# Design review: a nanobody against a Bacteroidota DUF4325 protein

The starting design is a nanobody (VHH) that sits against loops and neighboring helices of a DUF4325 domain-containing protein from Bacteroidota. All structures and binding outcomes here are computed predictions, not experimental measurements.

Target sequence: MEEFKITIAEDFSSTPGGRWKQLGPNSGEEFYETLLLTKYEDAVKAGEKLHIYLDGAKSYPSSFLDQSFGELGRAKGEKNVDAVICFHTTIFDWVIDYVKNQIWFKK

Starting nanobody: QLQLVESGGGLVQAGGSLRLSCTASGSIISAGWFRQGPGKEREFVAVIEGDASFTYYVDSVKGRFTISRDNAKNTLYLQMNSLKSEDTAVYYCAALREEYPGKIYWGKGTRVTVSS

Predicted starting complex, target first:
Amino acid sequence: MEEFKITIAEDFSSTPGGRWKQLGPNSGEEFYETLLLTKYEDAVKAGEKLHIYLDGAKSYPSSFLDQSFGELGRAKGEKNVDAVICFHTTIFDWVIDYVKNQIWFKK
Amino acid sequence: QLQLVESGGGLVQAGGSLRLSCTASGSIISAGWFRQGPGKEREFVAVIEGDASFTYYVDSVKGRFTISRDNAKNTLYLQMNSLKSEDTAVYYCAALREEYPGKIYWGKGTRVTVSS
């Protein structure tokens, strides 16, 4: 009964990489295509939130975030995605701020 | 129809250094280095994106190799320091030309041999 959550470090990689899957491992493109999109769509169908746990990873490159959460926002609508995604972290508050304020809702 | 030409490979003693170059025939948005050692699959080494503000390395080369680029010259570099016999490989430059690419372009490779 954990189908509406992603623990990035465990379910994908503890070492998120760059933007493009063809130019390196653990890319934002790969994360979007293989995990994030499907989990998001399943949560929406169920009328549930999708819970994203950020702790456990070494870092989050901005290009990784742009090509994963950014691509989701572009494909599904930033307001829609923000209403469904719940981020959880103890040390990566800046990731949440970056995704919401620099990618989804850039002034 | 992007052409990539590598140079700078050669024979070097363990502990030594080499600098690889890759010149592209046009502008590129992201580029990287891959290598294929004897009897091994081609593996990722390093990538550089955008205006060189982001780089990422395979763990085995962190702290020893540095990727960089000169966008005015459409040239990608790999500075390889503290070379080990395990670094012996053919090194390939790879690049994406457009922001929404379906195609990766490859160079023909440059050979690096690290002797003990």

Numbering runs sequentially along each chain and follows no antibody scheme. The binder's Phe34, Phe44, Val47, Leu96 and Ile104 surround target Leu23, while Leu96 and Pro101 meet target Trp20. Binder Glu49, Phe54 and Tyr56 lie along the target loop from Thr15 to Arg19. Each candidate modifies the incumbent, the best design so far.

## 1. Glu49, Phe54, Tyr56 and Ala94

Combining Glu49→Ala, Phe54→Leu, Tyr56→Phe and Ala94→Gly is predicted to be strongly deleterious. In the incumbent, Glu49 hydrogen-bonds to target Ser63 and the Arg19 backbone, Tyr56 bonds to the target's Thr15 backbone, and Phe54 covers target Gly17, Gly18 and Pro61. Ala94 only grazes target Leu23. The candidate cannot be placed reliably; losing hydrogen-bonding groups is a plausible cause, but no change is isolated.

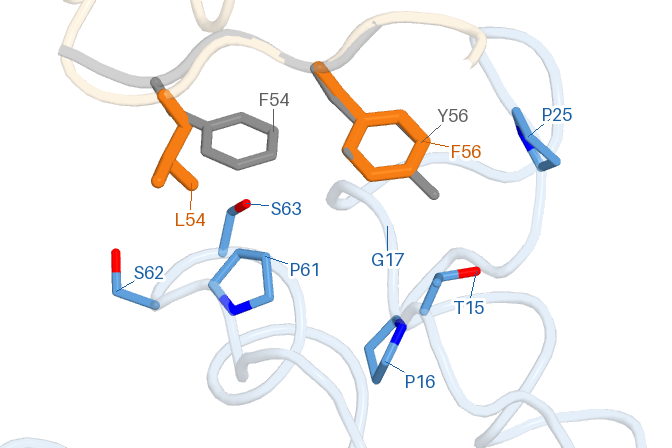
Tyr56→Phe and Phe54→Leu overlaid on the incumbent's pose, with old side chains gray, new ones orange, and target residues including Thr15, Gly17 and Pro61 blue. Throughout, dashed lines are the polar contacts of just the one model drawn; the discussion ignores those that don't recur across predictions.

## 2. Leu96

With Leu96→Ala, predicted affinity decreases. Leucine rests against target Trp20 and Leu23, and the alanine version has no dependable pose. In this setting, a methyl group probably leaves too little nonpolar contact.

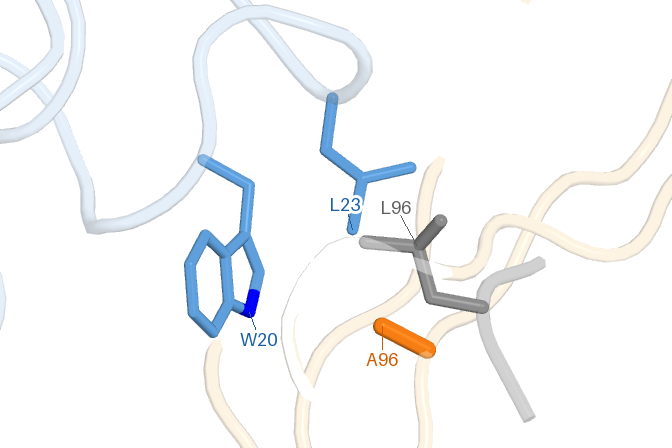
Leu96→Ala beside target Trp20 and Leu23.

## 3. Tyr56, Ala94, Leu96 and Lys103

Tyr56→Leu, Ala94→Leu, Leu96→Trp and Lys103→Tyr give a far poorer predicted binder. Leucine lacks the hydroxyl that Tyr56 offers target Thr15, and extra bulk at binder positions 94 and 96 may crowd target Leu23. Lys103 only brushes target Gln22. With the new pose uncertain, these explanations remain tentative.

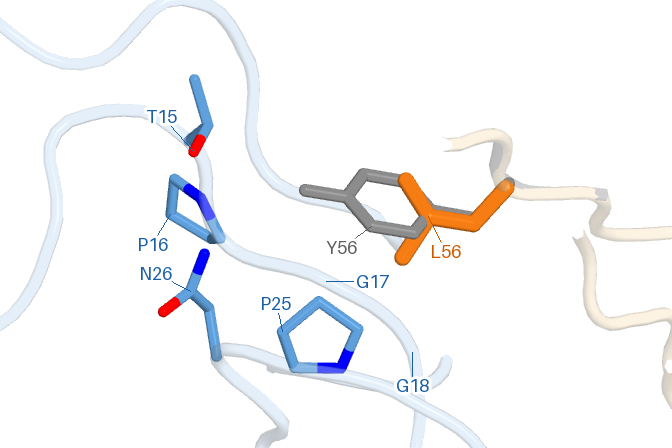
Tyr56→Leu overlaid on the incumbent's pose near target Thr15, Gly17 and Pro25.

## 4. Val47

Val47→Ile is computed to be unfavorable. Valine contacts target Leu23, and adding a single carbon leaves the binder without a convincing placement. The fit here may be too snug for the longer branch.

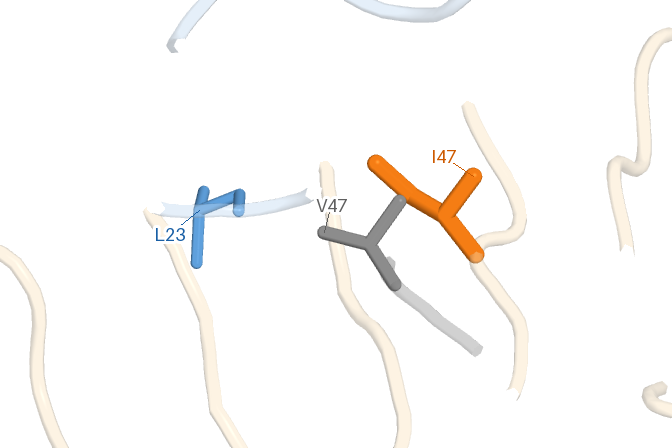
Val47→Ile next to target Leu23.

## 5. Ala52

Ala52→Glu is predicted to be neutral. Neither side chain makes lasting contact with the target, which is consistent with that result. The starting design remains the incumbent.

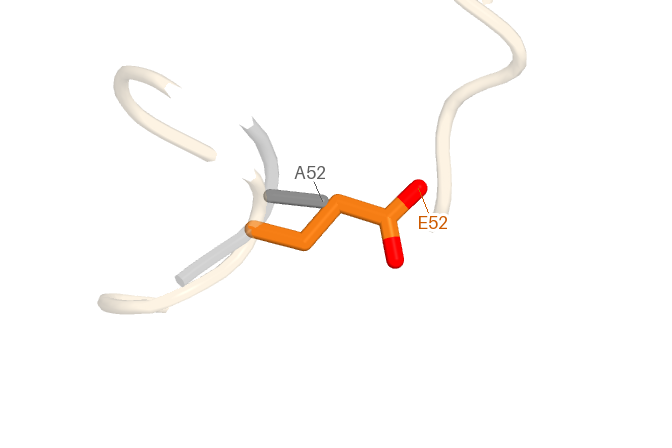
Ala52→Glu, with no target residue close enough to draw.

## 6. Ser30, Gly32, Glu49 and Phe54

Predicted affinity decreases sharply with Ser30→Leu, Gly32→Met, Glu49→Trp and Phe54→Ser. The incumbent's small Ser30 and Gly32 skim target Leu23, so larger residues might obstruct it. The candidate also gives up the carboxylate that bonds to target Arg19 and Ser63 and the ring over target Pro61. No reliable pose emerges to distinguish these effects.

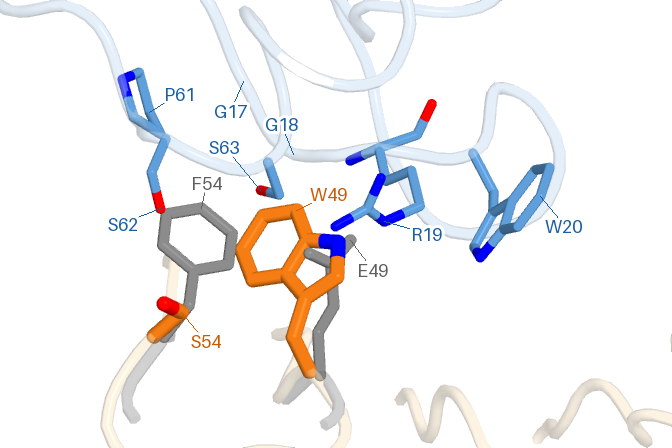
Glu49→Trp and Phe54→Ser overlaid on the incumbent's pose near target Gly18, Arg19, Pro61 and Ser63.

## 7. Ile104

Ile104→Gln is predicted to be very harmful. Isoleucine lies against target Gln22 and Leu23, whereas the glutamine version has no trustworthy placement. A polar amide is probably a poor partner for the target's leucine.

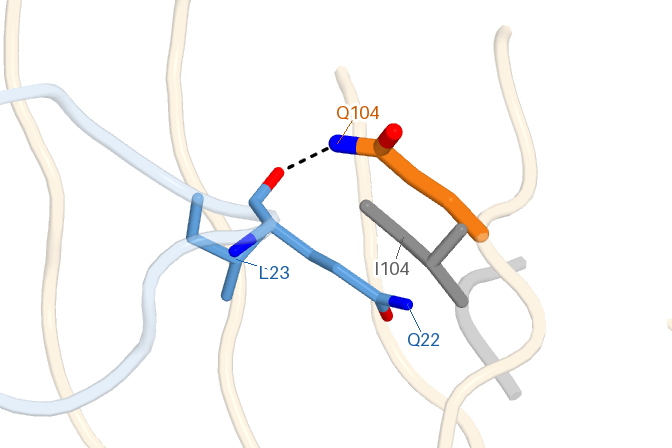
Ile104→Gln beside target Gln22 and Leu23.

## 8. Ala52, Ser53, Leu96 and Pro101

Together, Ala52→Glu, Ser53→Gly, Leu96→Ala and Pro101→Thr are predicted to be beneficial, and all four pass into the new incumbent. Glu52 now hydrogen-bonds to target Ser62. Ala96 and Thr101 touch target Trp20 more lightly than their predecessors, and position 53 still has no stable contact.

Alone, Ala52→Glu is computed to be neutral and Leu96→Ala unfavorable, so context matters. Glycine may let the binder's loop turn Glu52 toward the target, but no single change can take the credit.

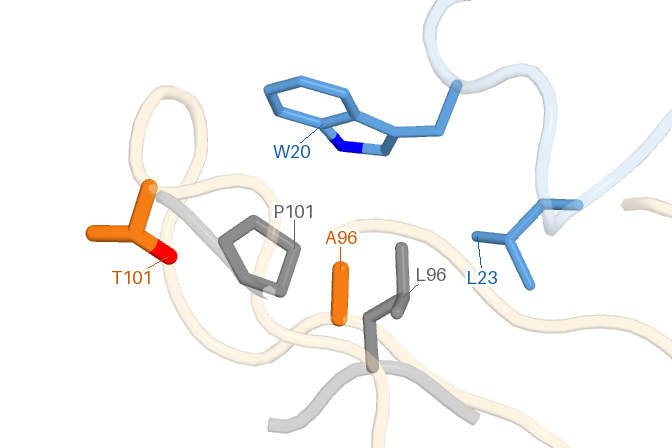
Leu96→Ala and Pro101→Thr near target Trp20 and Leu23.

## 9. Tyr56, Glu99, Gly102 and Ile104

The candidate with Tyr56→Trp, Glu99→Tyr, Gly102→Leu and Ile104→Gln is a much poorer predicted binder. In the incumbent, Tyr56 hydrogen-bonds to target Asn26, Glu99 forms a salt bridge with target Arg19, and Gly102 grazes target Trp20 and Gln22. The new contacts are uncertain. Ile104→Gln, already harmful alone in the predictions, may contribute, as may losing the salt bridge.

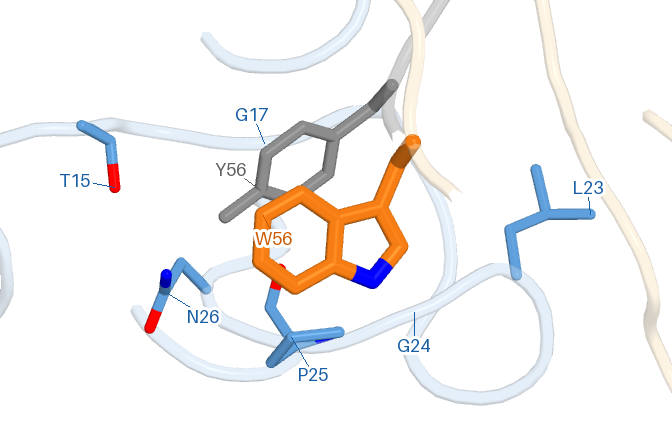
Tyr56→Trp among target Thr15, Gly17, Pro25 and Asn26.

## 10. Tyr100

Tyr100→Asp is computed to be highly unfavorable. Tyrosine leans on target Arg74, and although aspartate could in principle pair with arginine, the candidate finds no clear pose. The ring's reach and broad surface may matter more than charge, and nearby target Asp66 could repel another acid.

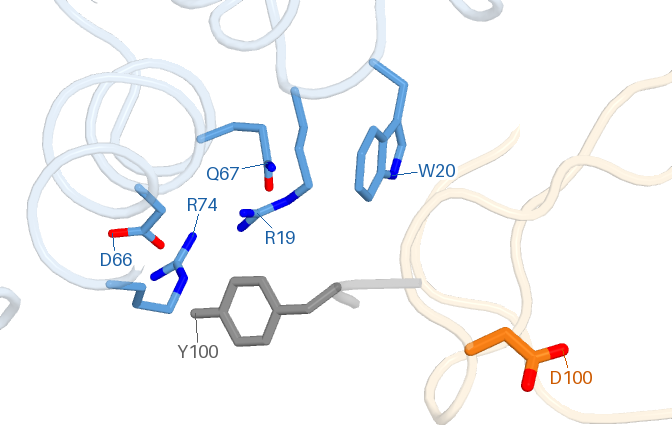
Tyr100→Asp overlaid on the incumbent's pose near target Arg19, Asp66 and Arg74.

## 11. Ala31, Glu49, Tyr100 and Gly102

Ala31→Asp, Glu49→Leu, Tyr100→Ala and Gly102→Phe are together predicted to be severely deleterious. They remove Glu49's hydrogen-bonding group and the ring against target Arg74. They also introduce charge near target Leu23 and bulk near target Trp20, where contact is light in the incumbent. Any of these could matter, and the candidate's placement is unresolved.

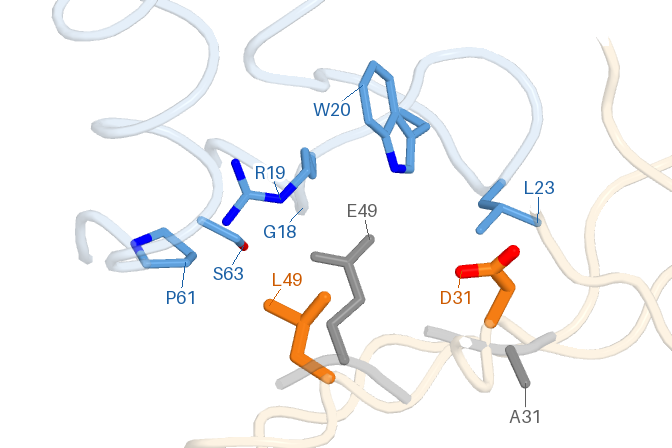
Glu49→Leu and Ala31→Asp overlaid on the incumbent's pose near target Arg19, Leu23 and Ser63.

## 12. Phe54, Tyr56, Ala96 and Gly102

With Phe54→Leu, Tyr56→Asn, Ala96→Glu and Gly102→Leu, predicted affinity falls steeply. The incumbent's rings cover target Gly17, Gly18, Pro25 and Pro61, the kind of surface that suits flat aromatic groups. Losing them, or putting an acid near target Trp20 and Leu23, may be responsible, though no dependable pose confirms it.

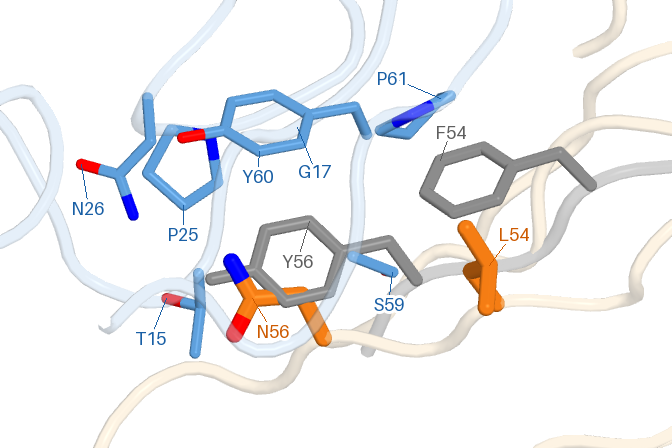
Tyr56→Asn and Phe54→Leu near target Gly17, Pro25, Asn26 and Pro61.

## 13. Gly50

Gly50→Leu yields a far better predicted binder, which becomes the incumbent. Neither residue contacts the target consistently, so direct packing does not explain the gain. Elsewhere, binder Glu52 gains a hydrogen bond to the target's Ser63 backbone, while Tyr56 loses its bond to target Asn26. Leucine may act indirectly by shaping the loop that carries Glu52.

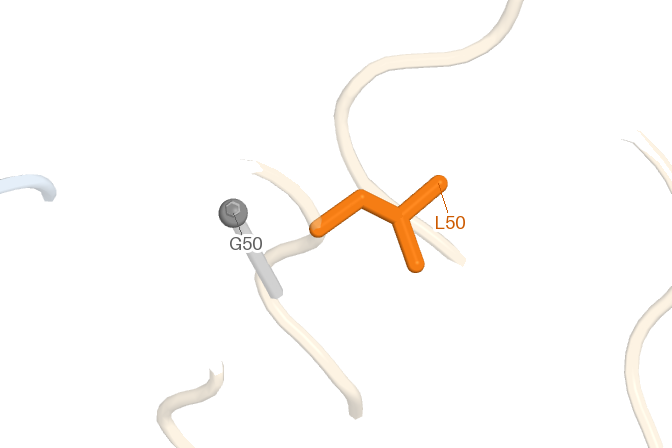
Gly50→Leu, with no target residue near enough to show.

## 14. Ala96, Glu98, Glu99 and Tyr100

Ala96→Leu, Glu98→Pro, Glu99→Gly and Tyr100→Ser are computed to be strongly unfavorable as a set. Leu96 adds contact with target Leu23, but binder positions 98, 99 and 100 let go of target Trp20, Arg19 and Arg74, respectively. Glu52 also loses its bonds to target Ser63. New hydrogen bonds from Tyr56 to target Thr15 and from the Gly102 backbone to target Gln22 apparently fail to compensate.

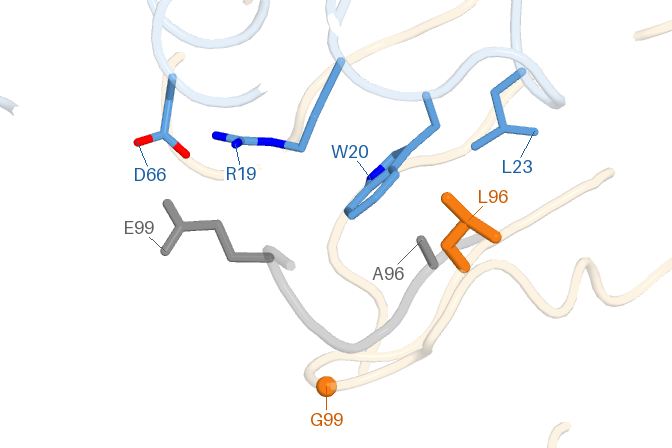
Ala96→Leu and Glu99→Gly near target Arg19, Trp20, Leu23 and Asp66.

## 15. Ile29

Ile29→Thr is predicted to be helpful and is carried forward. Isoleucine only brushes target Trp20, and threonine makes no persistent contact. Binder Lys62 is no longer close to target Lys58, which might ease repulsion, but the local contacts offer no clear explanation.

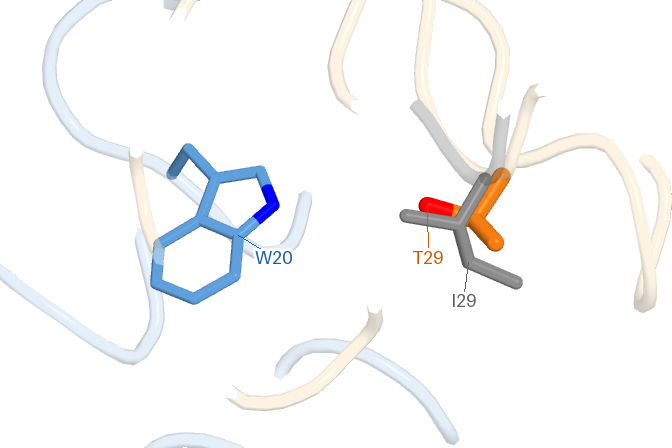
Ile29→Thr near target Trp20.

## 16. Val47, Glu49, Tyr56 and Thr101

Val47→Tyr, Glu49→Tyr, Tyr56→His and Thr101→Leu greatly decrease predicted affinity. Tyrosine may crowd target Leu23 at position 47, and at 49 it cannot reproduce the carboxylate beside target Arg19. The shorter histidine may miss Tyr56's bonds to target Thr15 and Asn26, while Thr101 has little contact to lose. The candidate's pose is too uncertain to check these ideas.

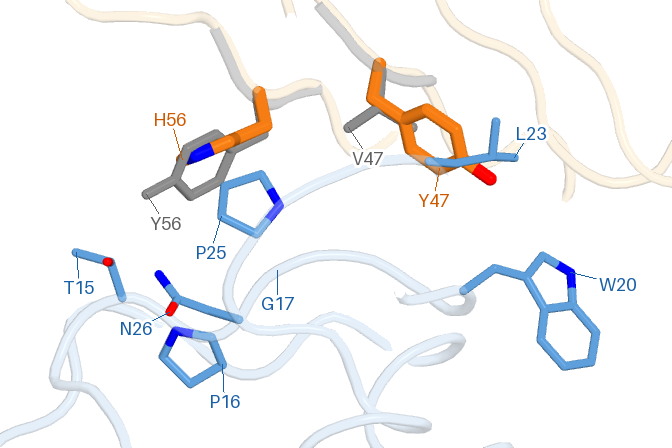
Tyr56→His and Val47→Tyr overlaid on the incumbent's pose near target Thr15, Leu23 and Asn26.

## The resulting design

Candidate 15 is the best overall and a far better predicted binder than the start, with a confidently modelled interface. It carries Ile29→Thr, Gly50→Leu, Ala52→Glu, Ser53→Gly, Leu96→Ala and Pro101→Thr.

Final nanobody: QLQLVESGGGLVQAGGSLRLSCTASGSITSAGWFRQGPGKEREFVAVIELDEGFTYYVDSVKGRFTISRDNAKNTLYLQMNSLKSEDTAVYYCAAAREEYTGKIYWGKGTRVTVSS

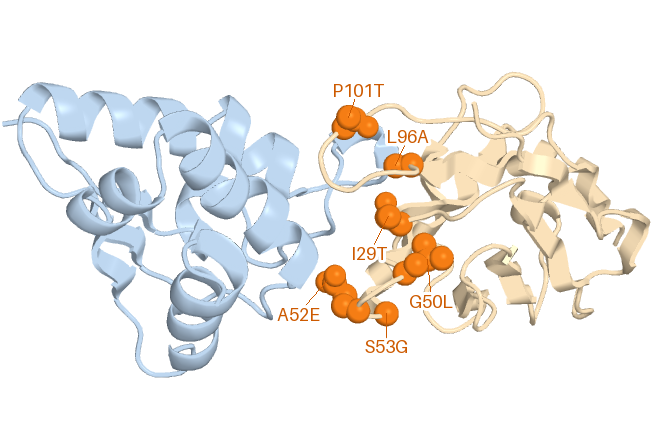
The final complex, with the target pale blue, the binder pale orange and side chains that differ from the start as orange spheres.

## What this target wants

The predictions favor a close hydrophobic fit around target Leu23, supplied by binder Phe34, Phe44, Val47 and Ile104. Single changes argue against enlarging Val47 or making position 104 polar; the two phenylalanines are untested.

They also favor aromatic rings: binder Phe54 over target Gly17, Gly18 and Pro61, Tyr56 on target Pro25 with bonds to Thr15 and Asn26, and Tyr100 against target Arg74. Acidic side chains serve the polar sites, with binder Glu49 at the target's Arg19 backbone, Glu99 against that same arginine, and Glu52 bonding to target Ser62 and Ser63. Support for positions 49, 54, 56 and 99 rests on contacts and combined changes only.

The predicted gains come with changes around these anchors: leucine at 50, threonine at 29, and the Glu52, Gly53, Ala96 and Thr101 set, which is best kept together. The predictions disfavor stripping the interface of its rings and carboxylates, or trading Tyr100 for aspartate merely because an arginine lies opposite.